Biochemist: The target is a DUF3846 domain-containing protein from unclassified Caudoviricetes.

Target sequence: MTAQAKLLVVQPDGTAEVSTMNTDLATLKGIVGGFLEGLYAGDETFLLFNEEGKLKSLEPNHAADLVAADLVARNLGMKIAPWDVLAGPVIFCSVDEEGETRDVPGIALYAAAQLGLNLIEK

Starting minibinder: MRLYVVVEIDGVRVREAPESAREAQEVIRRAAARARALGVPLRVRLYVSDDPDGDDPRSSYTWLPL

Folding the sequences together gives this model.
Amino acid sequence: MTAQAKLLVVQPDGTAEVSTMNTDLATLKGIVGGFLEGLYAGDETFLLFNEEGKLKSLEPNHAADLVAADLVARNLGMKIAPWDVLAGPVIFCSVDEEGETRDVPGIALYAAAQLGLNLIEK
Amino acid sequence: MRLYVVVEIDGVRVREAPESAREAQEVIRRAAARARALGVPLRVRLYVSDDPDGDDPRSSYTWLPL
């Protein structure tokens, strides 16, 4: 039985949707269009995206980059190198101690809104 | 499915299979702190795989100290 979680999904065109959905592997793979890779942005925020996105030249996701860069800078004191751009759809979430995808943290939603993303609730 | 973390600092690359996301976060947090202290780039990747001996994809993300 797969739990549900509130996820923020940011598309390369800048569309940002917040919705509760199943977190089974097939659903997540369907969203990103392939196998999953993750990136920890501190303060429990995880990003999930297509592990081959850069290799397959998927469309750059500048909106997701903006949010990720803000979180990494404030939470970890680092900046993402200017040549490393997230590509394709990006899922913002958290991960519990057993590795299951859980609700996107409020700080990630707040950062996205402050940076100008139009969060659409579904 | 297992959670894996790869970190690389000064050409030294380490792949770990933490038992939880919390442990993975600690690995990455400590790596970031070390990279900042040394003033060098950190290359990092977090992924899920069911292949304990599988190749690590080359697509990793570079973080630079602020």

Structural biologist: All structures and binding effects here are predictions, not measurements, and may be mistaken.

Biochemist: What does the first trial, A32L in the binder's first helix, do?

Structural biologist: Predicted affinity falls. Neither version docks convincingly, so contacts cannot explain why. The starting design remains the incumbent.

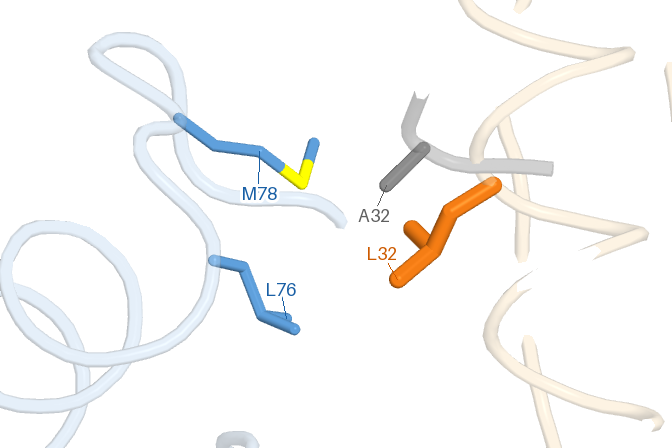
A32L near target Leu76 and Met78, with the old side chain gray, the new one orange and target residues blue. Dashes in these pictures mark polar contacts in a single prediction; only those that persist from model to model count as bonds in the text.

Biochemist: And L64E, in the fourth strand?

Structural biologist: Predicted affinity is essentially unchanged. There is still no dependable binding mode, and Leu64 stays.

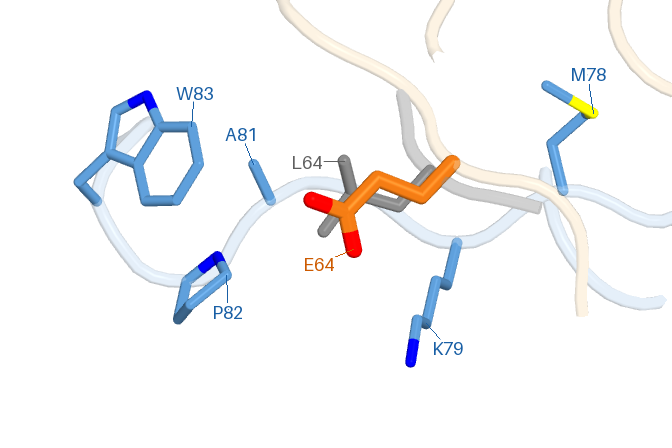
L64E with target Lys79, Ala81 and Trp83.

Biochemist: What about Y61R, in the same strand?

Structural biologist: Predicted affinity rises, and a credible complex appears. Arg61 forms a salt bridge with target Asp84, hydrogen-bonds to Val85's backbone and rests against Leu39 and Phe49. That pairing of charges, impossible for tyrosine, probably outweighs the nearby positive charge of target Lys54. This becomes the incumbent.

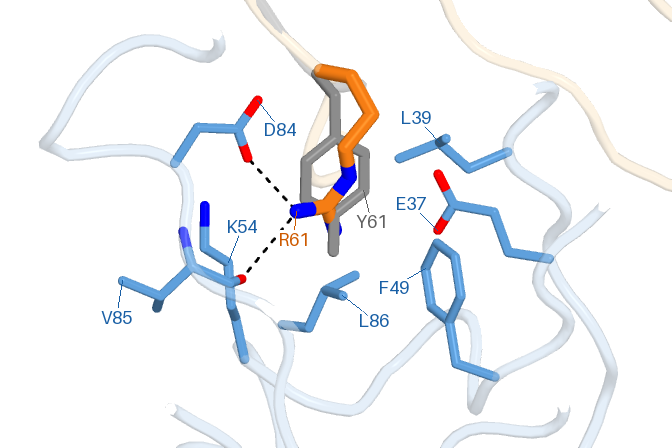
Y61R with target Phe49, Lys54, Asp84 and Val85.

Biochemist: Next come R45Y and P65I, in the third and fourth strands.

Structural biologist: Predicted affinity falls sharply, and the docking becomes unreliable. Arg45 had a salt bridge to target Glu51, while Pro65 only grazed Met78. This trial cannot separate the mutations, and neither is kept.

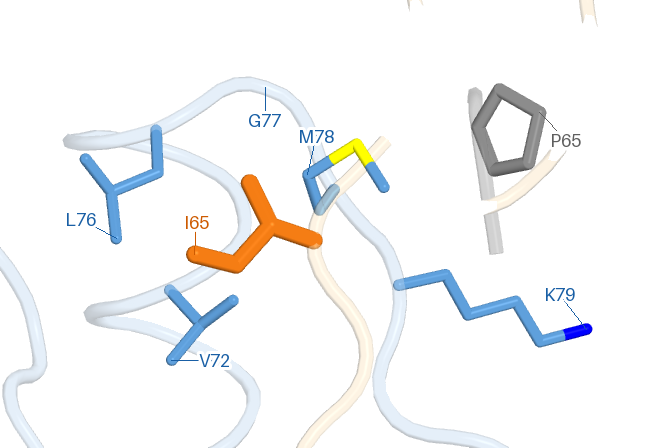
P65I, overlaid on the incumbent's pose, with target Leu76, Met78 and Lys79.

Biochemist: Q25R, in the first helix?

Structural biologist: Predicted affinity holds steady. Either side chain lies against target Tyr40 and Phe46. Binder Ser59 gains a hydrogen bond to target Glu37, with no net benefit, so Gln25 stays.

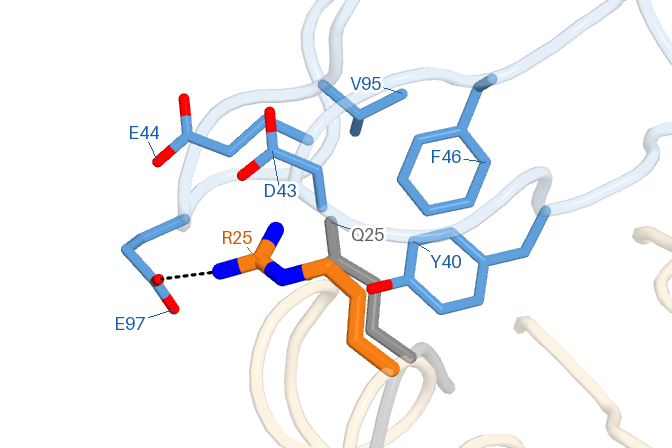
Q25R with target Tyr40, Glu44 and Phe46.

Biochemist: What does R45Y do alone?

Structural biologist: It brings a steep fall in predicted affinity, so it could account for the earlier pair's result. The bridge to target Glu51 goes, along with any clear docking. A bulky ring may suit this acidic spot poorly.

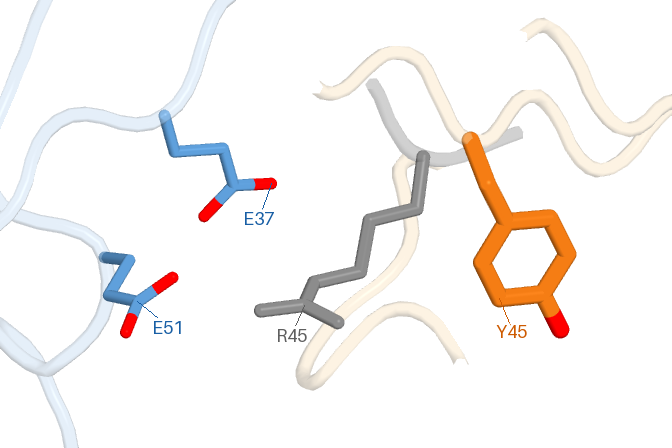
R45Y with target Glu37 and Glu51.

Biochemist: And A21R, in the first helix?

Structural biologist: Predicted affinity rises. Alanine reached only target Val95. Arginine keeps that contact, adds Phe46 and hydrogen-bonds to Thr101 and the Gly99 backbone, apparently making use of both its long stem and its polar tip. Binder Arg22 also settles against target Glu97. This is the new incumbent.

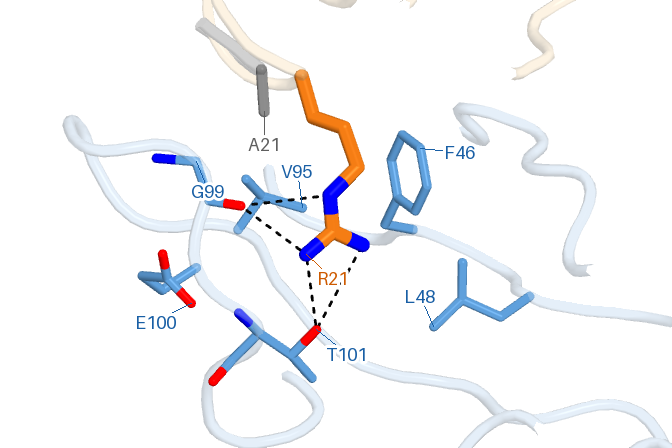
A21R with target Phe46, Val95, Gly99 and Thr101.

Biochemist: How does L64Y fare?

Structural biologist: There is no real change in predicted affinity. Tyrosine keeps the backbone pairing with target Lys79 and the contact with Ala81, and adds Trp83. Gains around target Gly77 and Met78 may be offset by binder Leu46 losing its backbone bond to Gly38. Leu64 stays.

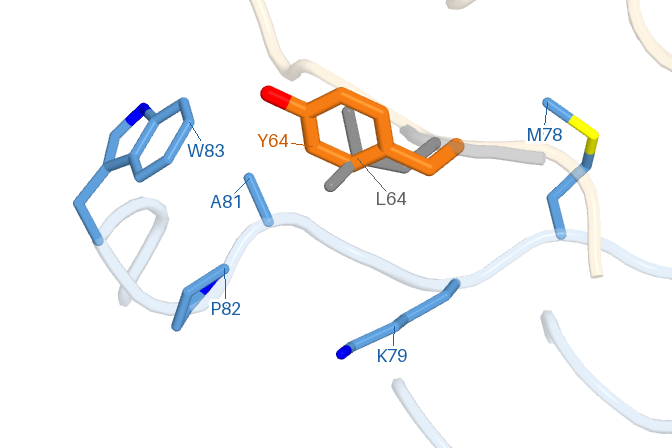
L64Y with target Lys79, Ala81 and Trp83.

Biochemist: R36I, further along the first helix?

Structural biologist: Predicted affinity falls. Isoleucine still touches target Gly77 and Met78, but cannot make arginine's hydrogen bond to the Leu76 backbone. That loss seems to outweigh a new contact between binder Leu42 and target Met78.

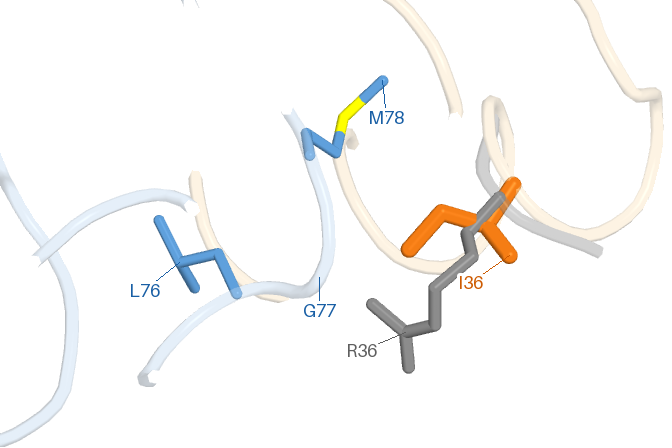
R36I with target Leu76, Gly77 and Met78.

Biochemist: What happens with L46N, in the third strand?

Structural biologist: Predicted affinity goes down. Binder Leu46 sat against target Gly38 and Phe46 and paired backbones with Gly38. Asparagine merely brushes them, and the pairing disappears. The nonpolar side chain probably helps seat the strand.

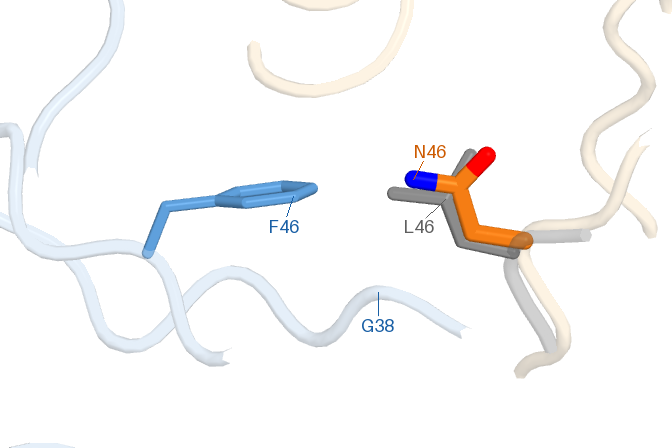
L46N with target Gly38 and Phe46.

Biochemist: L42A with R45M, both in that strand?

Structural biologist: The fall in predicted affinity is large, and no convincing complex remains. In the incumbent, Leu42 only skims target Met78, and Arg45 now only skims Glu37 and Glu51. Such light contacts don't explain the result or single out either mutation.

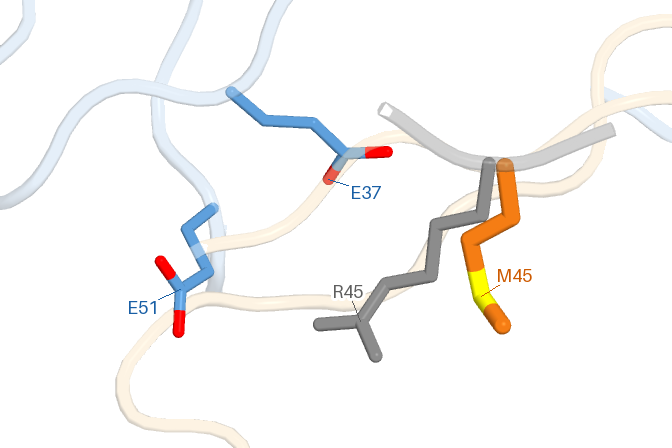
R45M, overlaid on the incumbent's pose, with target Glu37 and Glu51.

Biochemist: And V40L, in a loop, together with R61E?

Structural biologist: Predicted affinity falls a long way, leaving the docking uncertain. Binder Val40 hardly met target Met78, whereas Arg61 formed salt bridges to Glu37 and Asp84. Glutamate would probably repel both, though V40L may contribute too.

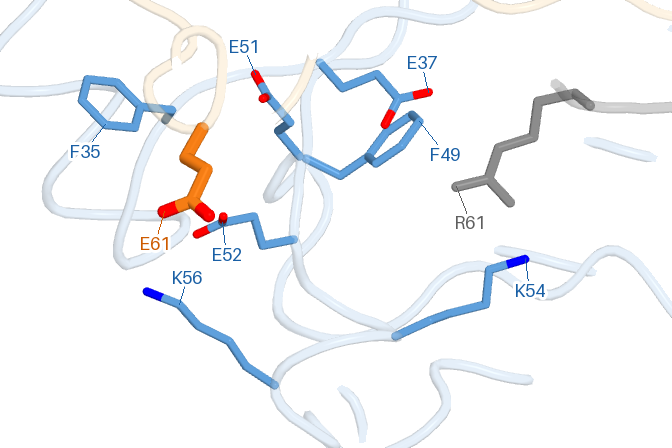
R61E, overlaid on the incumbent's pose, with target Glu37, Phe49 and Lys54.

Biochemist: Back at position 32, what about A32Y?

Structural biologist: Predicted affinity falls steeply, and the binder has no settled placement. Ala32 nestled against target Leu76, where a ring may simply not fit.

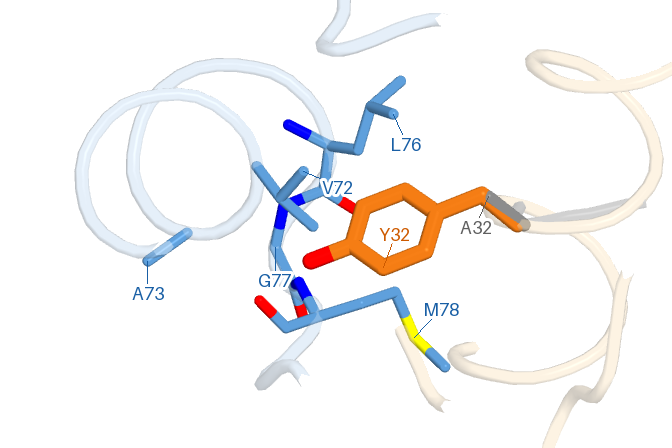
A32Y, overlaid on the incumbent's pose, with target Val72, Leu76 and Met78.

Biochemist: And A32G?

Structural biologist: Again predicted affinity falls sharply, with no reliable docking. Glycine removes the methyl group that met target Leu76 and may loosen the helix. Alanine seems to offer contact without crowding, and it stays.

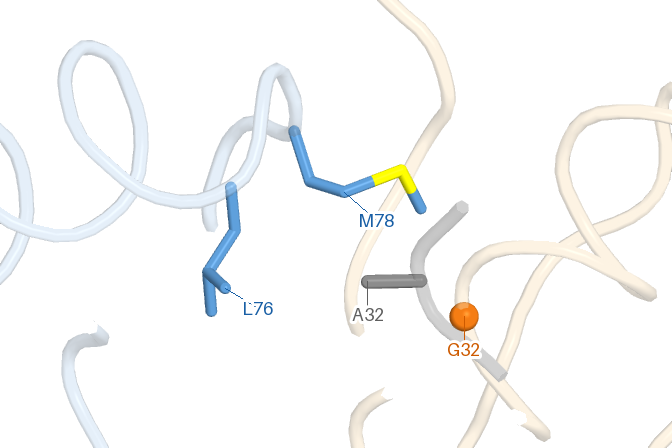
A32G with target Leu76 and Met78.

Biochemist: What does R22E do in that helix?

Structural biologist: It causes a large fall in predicted affinity, and the complex becomes doubtful. Arg22 lay against target Glu97, between Asp96 and Glu98, so repulsion from that acidic stretch is the likely cause.

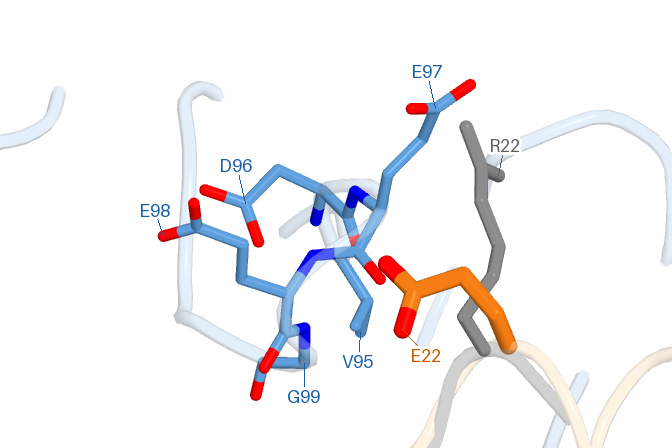
R22E, overlaid on the incumbent's pose, with target Asp96, Glu97 and Glu98.

Biochemist: Now R29L, in the same helix, with R45E?

Structural biologist: Predicted affinity falls heavily, without a trustworthy binding mode. Arg29 leaned on target Tyr40 and hydrogen-bonded to it. Leucine cannot make that bond, and Glu45 would bring negative charge near target Glu37 and Glu51. Either mutation could be responsible.

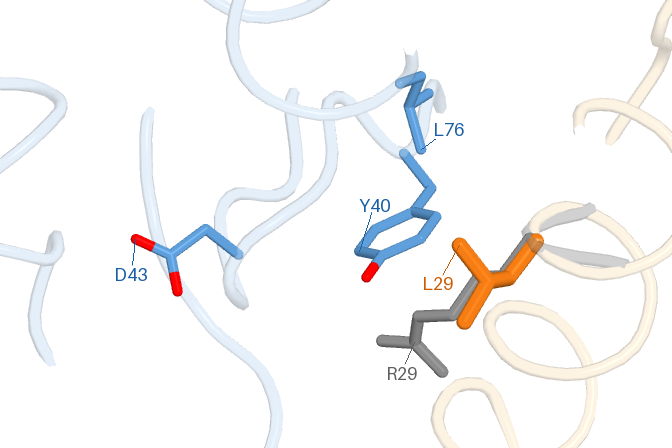
R29L with target Tyr40, Asp43 and Leu76.

Biochemist: What about R45N?

Structural biologist: Predicted affinity rises. Where arginine only grazed target Glu37 and Glu51, asparagine hydrogen-bonds to Glu37. Binder Arg58 also moves against target Glu51 and forms a salt bridge with Glu52. Position 45 apparently needs a well-placed hydrogen-bond donor more than a positive charge. This becomes the incumbent.

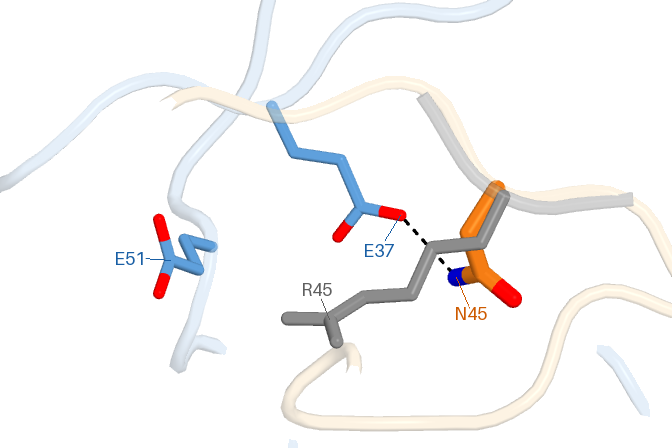
R45N with target Glu37 and Glu51.

Biochemist: And Q25R combined with R29V?

Structural biologist: Together they raise predicted affinity, and both are kept. Arg25 lies on target Tyr40 and Phe46 as glutamine did, while Val29 trades arginine's fuller contact with Tyr40 for a light touch on Tyr40 and Leu76. Binder Pro65 and Leu66 gain contacts with target Met78 and Ala73, respectively. Q25R alone was neutral in an earlier design, but that doesn't establish R29V as the cause.

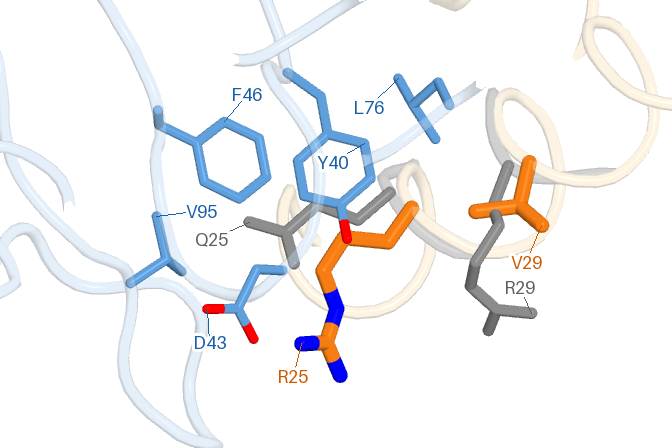
Q25R and R29V with target Tyr40, Phe46 and Leu76.

Biochemist: D50P, in a loop, with L66M at the binder's end?

Structural biologist: Predicted affinity rises, and both are kept. Position 50 makes no lasting target contact either way, and Met66 touches target Ala73, Gly77, Met78 and Lys79, as leucine did. Binder Arg22 gains target Asp96, while Pro65 loses Met78. Proline might stiffen the loop, but the contacts don't explain the gain.

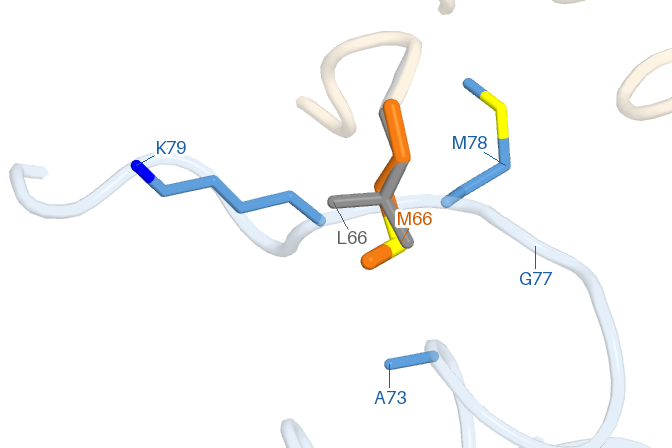
L66M with target Ala73, Gly77, Met78 and Lys79.

Biochemist: Which design is best overall?

Structural biologist: That last one, carrying A21R, Q25R, R29V, R45N, D50P, Y61R and L66M. Its predicted affinity is far above the start's, and its interface is modelled with confidence.

Final sequence: MRLYVVVEIDGVRVREAPESRREAREVIVRAAARARALGVPLRVNLYVSPDPDGDDPRSSRTWLPM

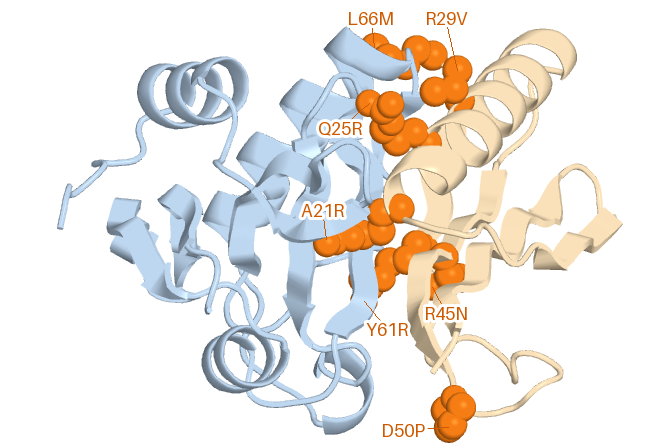
The final complex, with the target pale blue, the binder pale orange and side chains that differ from the start as orange spheres.

Biochemist: So what does this target want from a binder?

Structural biologist: The predictions favor arginines facing its acidic patches. Binder Arg61 bridges target Glu37 and Asp84, Arg58 bridges Glu52, and Arg22 and Arg25 bridge Glu44. Arginine also suits binder positions 21 and 36, where it reaches the target's backbone carbonyls, while a compact asparagine suits 45.

They also favor backbone pairing supported by nonpolar contact. Binder residues 46, 62 and 64 pair with target Gly38, Ala81 and Lys79, respectively. Binder Leu46 covers target Phe46, and Ile28 meets Tyr40. Binder Trp63, never varied, sits among target Leu39, Val72, Leu76, Met78 and Ile80, with Met66 nearby.

On the binder, the predictions argue against acidic residues at 22 and probably 61, tyrosine at 45, asparagine at 46, isoleucine at 36, and either enlarging or shrinking Ala32.